Engineer: The target is a bacterial ApeI dehydratase-like domain-containing protein: MTKNEQEAWYSLTNIKRTSSNEIFADAIAYENSPWFSGHFPGEPILPGVAQLGMVFNVIKRVCGKNWKISGVKRVKFKRIIKPGDKIKIITNKKDDENSLHTFQVMVDSHIACSGILAVEKITDKNIG

The starting binder is a nanobody: QVQLQESGGGSVQAGGSLKLSCAASGRTFSRYAIGWFRQAPGQDREFVATIFRSGFTSYADSVKGRFTISRDNAKNTGYLQMNSLKPEDTAVYYCAAASPLIDNEPEDFDYWGQGTQVTVSS

Predicted starting complex, target first:
């Protein structure tokens, strides 16, 4: 994965499909990320929206670019994530709909964030 | 549907070890995240450990470094190795399965075993 394919604020590495429904990635948020300058002087934390963005980018890297977030469900933020933390992201297709993905954002073998990300296909080119 | 049976519980002195097993029957074991929970008298069920389908693990702070969760998909069996046991670990231990896992809460697990007693004495 090259830097040109990553968000300017974090890296995703070791992205792989570990089963037909499961995707794994490693991540780290850069200490100089714009996310941390606004969150907060002296006590930097990774915002929840950034965590959800990272999860979505993992899904897109494997499932393709033609998806958008349509919603989130049951999202829990259980631990603060700081600059330089080694993050593991695990996603699973919930089942037959292909539009729902469970996710865990993990630090130090603890779930820091979990929930369900709903996505929908961007393009409908049906000749109806 | 999957059916789960725990075994390996018993009594042990503090500092000892036990290994619990969770045997699965029915549909494909490898499609499930496997969790261990425990319940002491008068308490709610407490998360102990989870092993994802991929083999990644998550642990409660109270057991990290002492307990090891594992799985053998070929044998349709999950395991919990419990070392350096303390009286506070005394509880009924439950195996649980989720497909897919959302979080390490009891309501996030779809299938449950009947439990096995672990008693740790001074």
């Amino acid at each position: 994965m090259t830097k040109n394919e990553q968000e300017a604020w974090y890296s995703l590495t070791n992205i792989k499909r570990t089963s037909s429904n499961e995707i794994f990635a490693d991540a780290i948020a850069y200490e100089n990320s714009p996310w941390f300058s606004g969150h907060f002087p002296g006590e930097p934390i990774l915002p929840g929206v950034a965590q959800l963005g990272m999860v979505f980018n993992v899904i897109k890297r494997v499932c393709g670019k033609n998806w958008k977030i349509s919603g989130v469900k049951r999202v829990k933020f259980k631990r603060i994530i700081k600059p330089g933390d080694k993050i593991k992201i695990i996603t699973n297709k919930k089942d037959d709909e292909n539009s729902l993905h469970t996710f865990q954002v993990m630090v130090d073998s603890h779930i820091a964030c979990s929930g369900i990300l709903a996505v929908e296909k961007i393009t409908d080119k049906n000749i109806g | 549907q999957v059916q789960l049976q725990e075994s390996g519980g018993g009594s042990v002195q503090a500092g000892g070890s036990l290994k619990l097993s969770c045997a699965a029957s029915g549909r494909t074991f490898s499609r499930y995240a496997i969790g261990w929970f425990r319940q002491a008298p008068g308490q709610d069920r407490e998360f102990v450990a989870t092993i994802f389908r991929s083999g990644f693990t998550s642990y409660a702070d109270s057991v990290k470094g002492r307990f090891t969760i594992s799985r053998d998909n070929a044998k349709n069996t999950g395991y919990l190795q419990m070392n350096s046991l303390k009286p506070e670990d005394t509880a009924v231990y439950y195996c649980a399965a989720a497909s897919p896992l959302i979080d390490n809460e009891p309501e996030d697990f779809d299938y449950w075993g009947q439990g096995t007693q672990v008693t740790v004495s001074s």

How does it sit?

Analyst: Every structure and outcome here is computed, and none is measured. Numbering is sequential along each chain, and residues are the binder's unless marked as the target's.

In CDR2, F52 and F56 cover the strand surface around target I90, while Y59 pairs backbones with target S109. In CDR3, the L101 and I102 backbones hydrogen-bond to target Q104. D61, D103 and D108 form salt bridges with target R79, K78 and R74, respectively. This design is our reference until a better one replaces it.

Engineer: N104 grazes target I111, and D108 pairs with target R74. What does N104W/D108E do?

Analyst: It is strongly disfavored by the calculation. No reliable pose emerges, and the effects of the bulky ring and the longer acid cannot be separated.

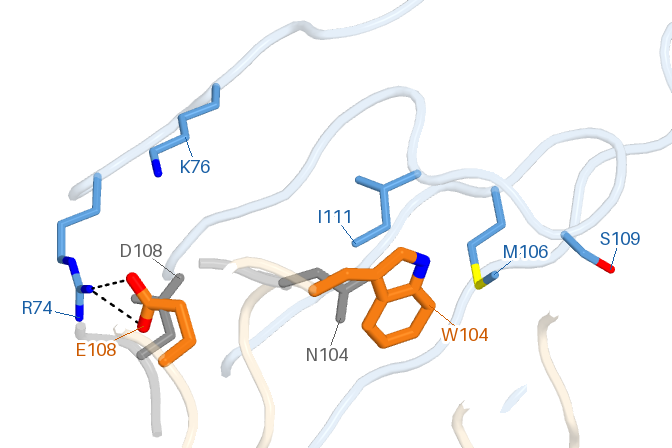
N104W/D108E near target R74 and I111, with old side chains gray, new ones orange and target residues blue. The close-ups each come from a single predicted structure, whose polar contacts are dashed; only those that persist from model to model count as bonds in the text.

Engineer: F52 rests against target I90, Q104 and M106. What about F52A?

Analyst: It is a far poorer predicted binder, with no dependable placement. Removing the ring probably leaves a gap over this largely nonpolar patch.

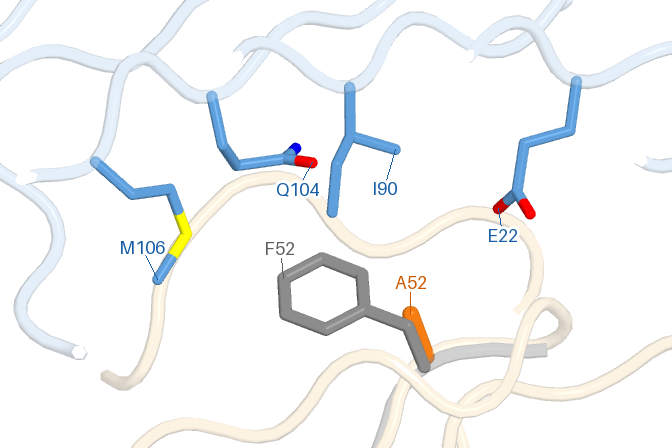
F52A beside target I90, Q104 and M106.

Engineer: S58 hydrogen-bonds to the backbone of target S109. How does S58D fare?

Analyst: It is predicted to be deleterious. Aspartate bonds instead to target H110 and the target I111 backbone, which may not repay the cost of partly burying a charge.

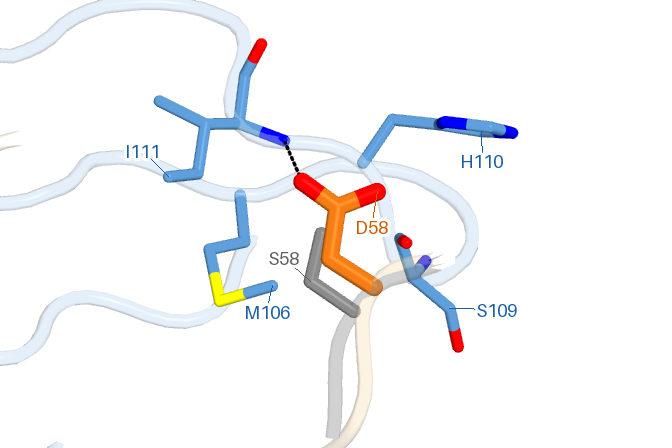
S58D with target S109, H110 and I111.

Engineer: And N104S/D108A, at the light contact with target I111 and the bridge to target R74?

Analyst: That design is much less likely to bind, by the model, and its pose is uncertain. Losing the bridge is a plausible cause, though either mutation could contribute.

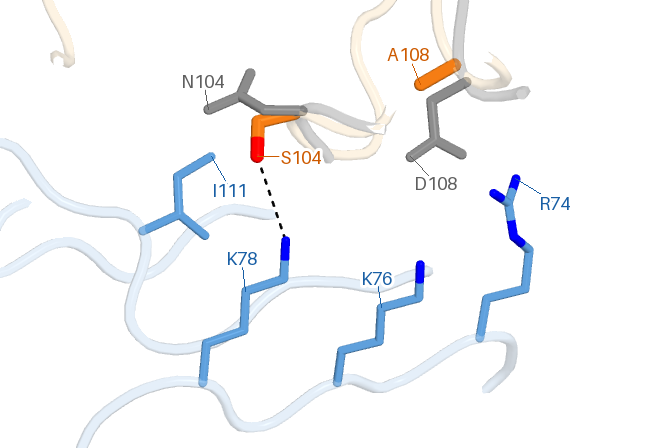
N104S/D108A near target R74 and I111.

Engineer: What if only the partner of target R74 changes, with D108S?

Analyst: The calculation strongly disfavors it. Serine hardly reaches target R74, and D103 trades target K78 for target K76. E105 picks up target K78, but the new pairings apparently cannot replace the old.

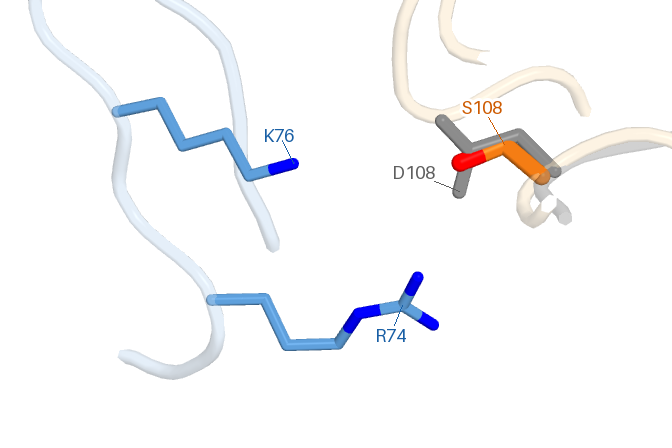
D108S beside target R74 and K76.

Engineer: The L101 backbone bonds to target T102 and Q104, while D103 engages target K78 and S114. What comes of L101Y/D103N?

Analyst: A much poorer predicted binder. The bonds to target Q104 and S114 survive, but the bond to target T102 and position 103's salt bridge disappear. Either loss could matter.

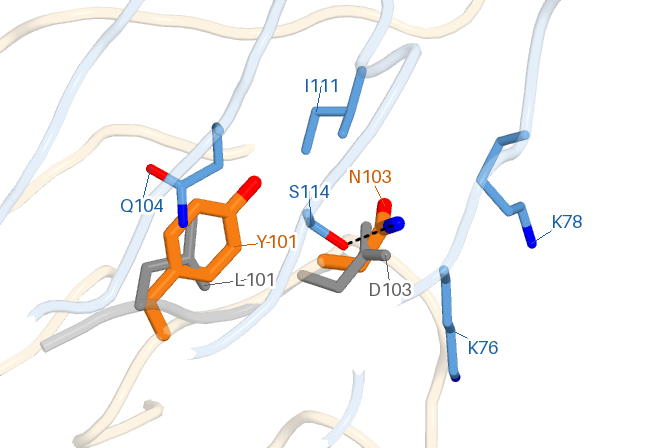
L101Y/D103N with target K78, Q104 and S114.

Engineer: E105 only brushes target K76. What happens with E105Q?

Analyst: It is disfavored by the calculation. Glutamine skims target K76 and K78, so negative charge near these lysines may help even without close contact.

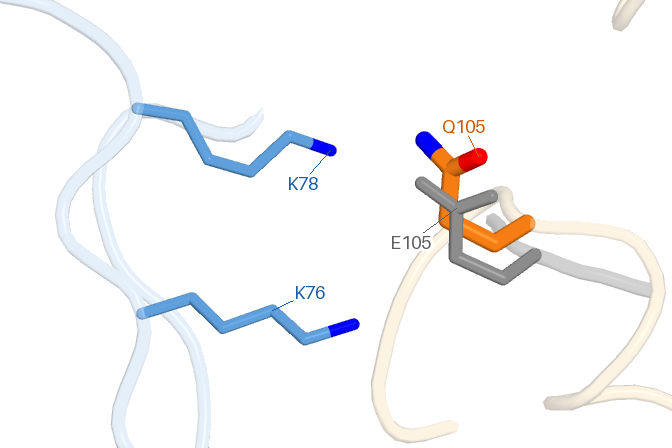
E105Q near target K76 and K78.

Engineer: F52Y/S58D alters the ring on target I90, Q104 and M106, and the serine bonded to target S109. The result?

Analyst: It is predicted to be highly deleterious, with no trustworthy pose. S58D alone costs less, suggesting that tyrosine's hydroxyl is poorly accommodated, at least in this pairing.

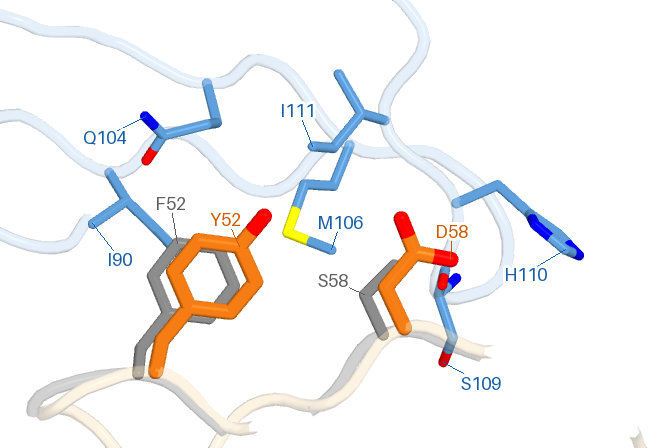
F52Y/S58D with target I90, M106 and S109.

Engineer: Back at the light contact with target K76, what about E105G?

Analyst: It is a poorer predicted binder. Glycine makes no lasting contact, although E107 now bridges to target K76. Both replacements of E105 remove its charge, a likely shared cause.

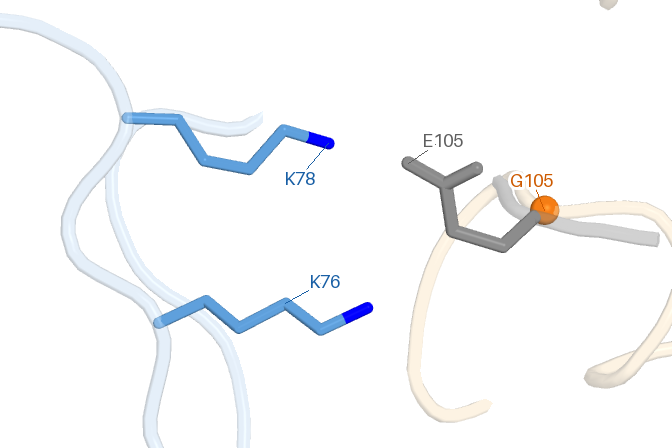
E105G near target K76 and K78.

Engineer: F56 lies against target F24, K88 and I90. How does F56V do?

Analyst: It is a better predicted binder and becomes the reference. Valine touches target F24, I90 and M106, so a compact, branched side chain may fit this hydrophobic surface more comfortably.

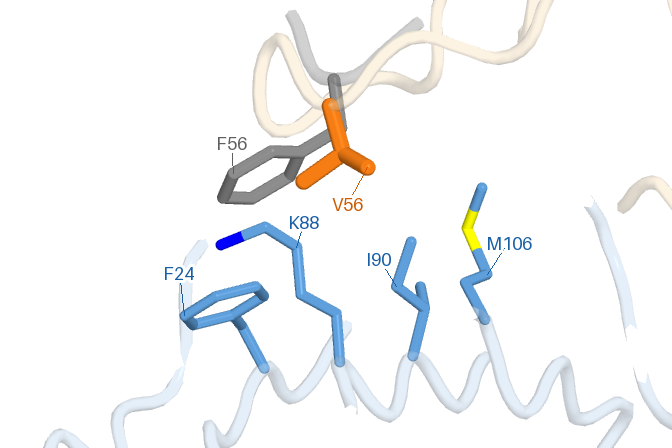
F56V among target F24, K88, I90 and M106.

Engineer: With V56 in place, what does F52L do to the contact with target I90, Q104 and M106?

Analyst: The calculation strongly disfavors it. Leucine retains only target I90, and V56 loses its own contact with that residue. The ring seems to span the patch and support its neighbor.

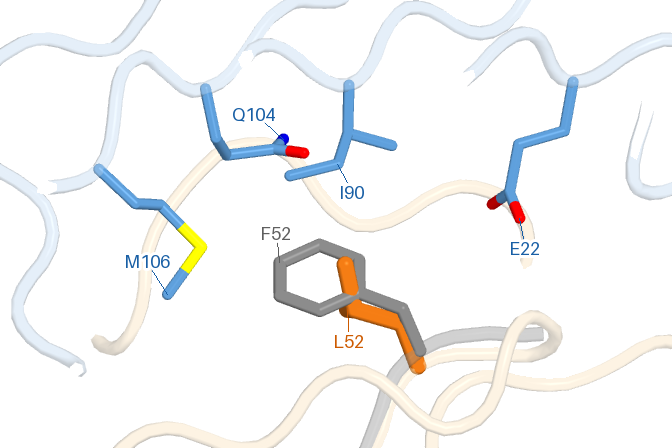
F52L beside target I90, Q104 and M106.

Engineer: R53 hydrogen-bonds to target S19. What about R53S?

Analyst: It is predicted to be beneficial, making F56V/R53S the reference. Serine only grazes target T18, S19 and E22, so its own contacts do not explain the gain.

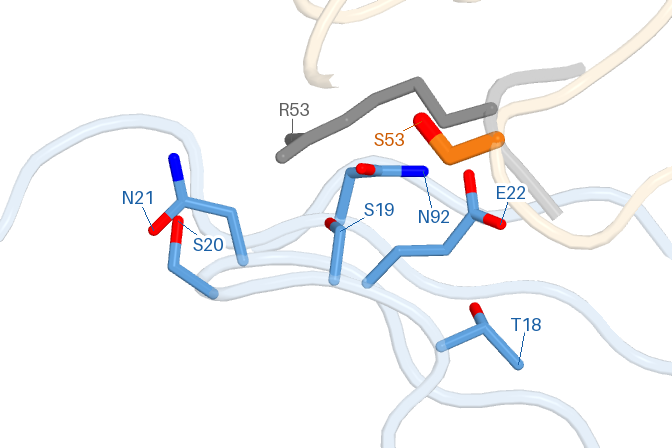
R53S near target T18, S19 and E22.

Engineer: F52 still covers target I90, Q104 and M106. How does F52L fare on this reference?

Analyst: It is less likely to bind, by the model, though the penalty is smaller than before. Leucine again reaches only target I90, consistent with a need for the broader ring.

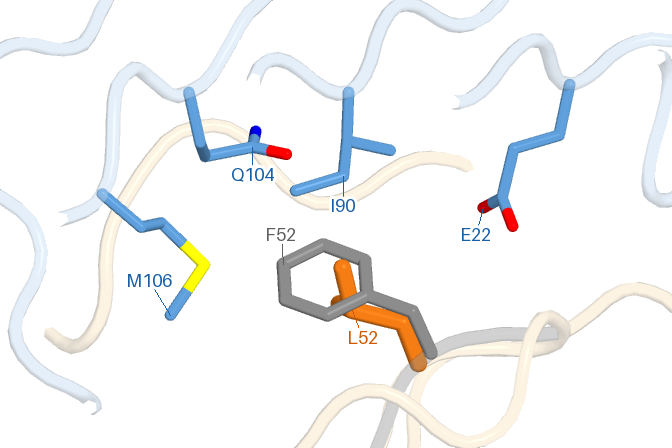
F52L with target E22, I90, Q104 and M106.

Engineer: I102 sits against target R74, G115 and I116, with a backbone bond to target Q104. And I102V?

Analyst: It is predicted to be neutral, and the reference keeps isoleucine. Valine preserves those contacts and adds target T102, so the extra carbon appears dispensable.

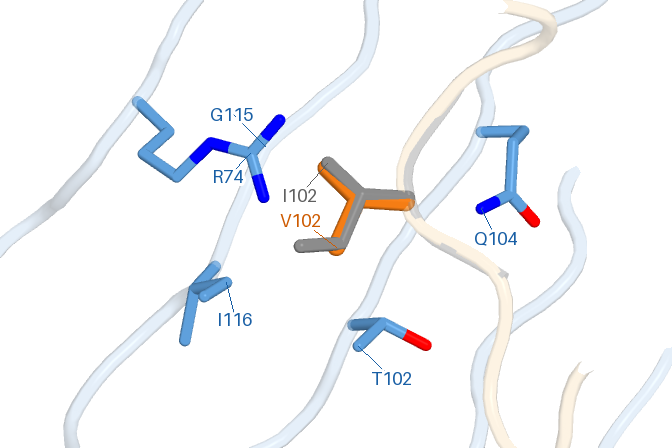
I102V among target R74, T102, G115 and I116.

Engineer: S53R/I102F changes that same isoleucine and the serine skimming target T18, S19 and E22. What follows?

Analyst: A far poorer predicted binder. Arginine bonds to target S19 and phenylalanine keeps isoleucine's partners, but S54 loses a hydrogen bond to target E22, and L101 one to target T102. Undoing R53S probably contributes, and the ring may also displace CDR3.

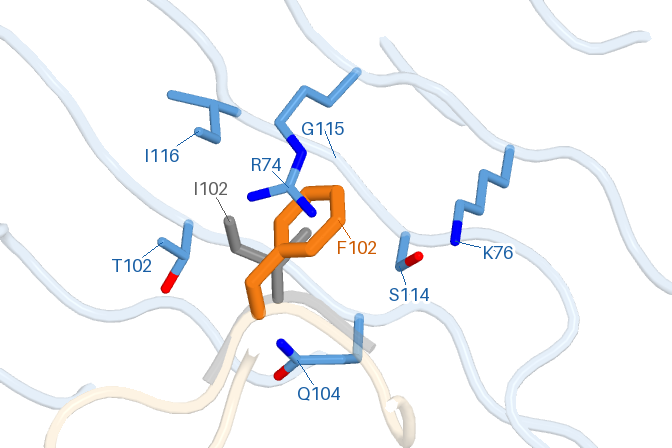
I102F among target R74, T102, G115 and I116.

Engineer: What does D108Q do at the salt bridge with target R74?

Analyst: It is predicted to be deleterious. Glutamine scarcely contacts target R74, I102 loses that contact, and D103 loses its bridge to target K78. As with serine, this suggests that the aspartate helps position the loop.

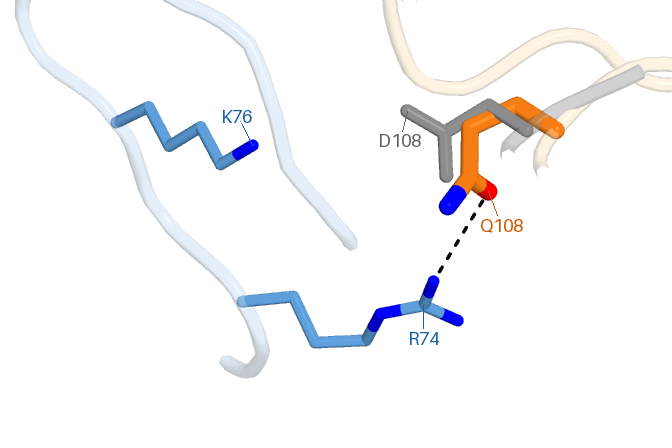
D108Q beside target R74 and K76.

Engineer: D103 engages target K78 and S114, and D108 target R74. How about D103Y/D108I?

Analyst: It is far less likely to bind, by the model, and has no convincing pose. Removing two acids that face a basic patch is the probable reason.

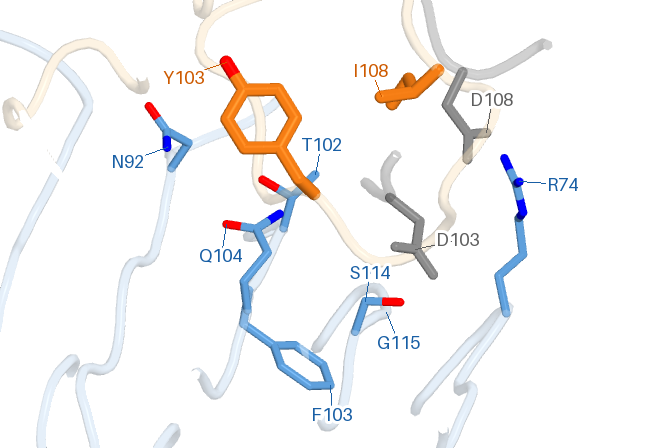
D103Y/D108I laid onto the earlier design's pose, near target R74 and S114.

Engineer: S54 touches target T18 and bonds to target E22 through both backbone and side chain, while N104 grazes target I111. What about S54G/N104E?

Analyst: It is favored by the calculation and becomes the reference. Glycine keeps the backbone bond, glutamate settles against target I111, and binder K64 gains a salt bridge with target D108. Glycine may ease the turn and glutamate may suit the nearby lysines, but this trial isolates neither.

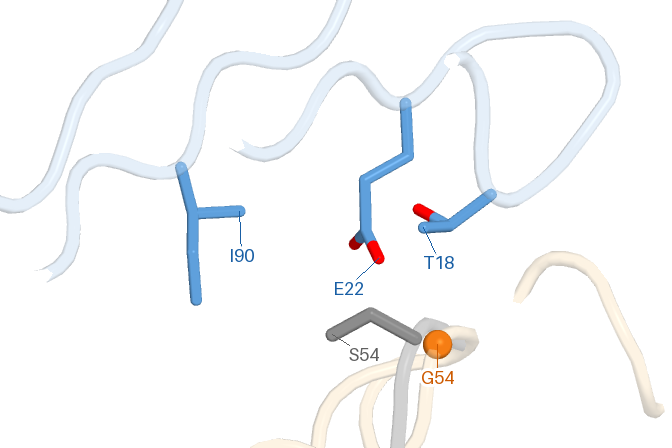
S54G near target T18, E22 and I90.

Engineer: Which design is best overall?

Analyst: R53S/S54G/F56V/N104E is a far better predicted binder than the start, with a confidently modelled interface: QVQLQESGGGSVQAGGSLKLSCAASGRTFSRYAIGWFRQAPGQDREFVATIFSGGVTSYADSVKGRFTISRDNAKNTGYLQMNSLKPEDTAVYYCAAASPLIDEEPEDFDYWGQGTQVTVSS

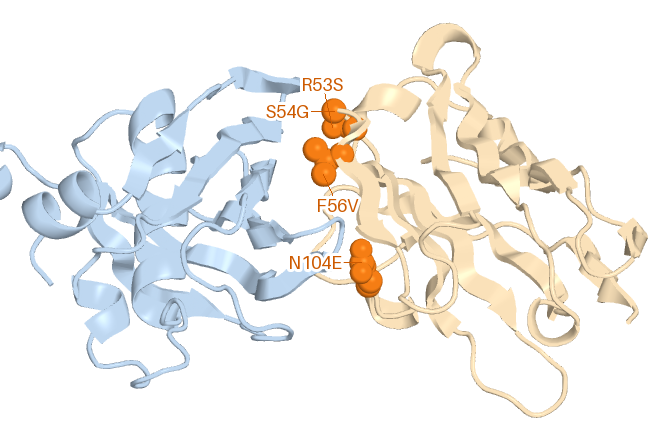
The final complex, with the target pale blue, the binder pale orange and side chains that differ from the start as orange spheres.

Engineer: What does this target want from a binder?

Analyst: The predictions favor phenylalanine at 52 and compact valine at 56 over target I90 and M106. Beside them, they favor serine at 53, and glycine at 54 when paired with glutamate at 104. Isoleucine or valine suits 102, whose backbone bond persists in the best design along with those of Y59 and L101.

They also favor acids facing target R74, K76 and K78: aspartate at 108, glutamate at 105, and probably aspartate at 103, which is never changed alone. Framework D61 and K64 add salt bridges, though neither is varied.

The predictions argue against shrinking F52, neutralizing D108 or E105, and placing aspartate at 58. New aromatic residues in CDR3 also look unfavorable, but that evidence comes only from paired mutations.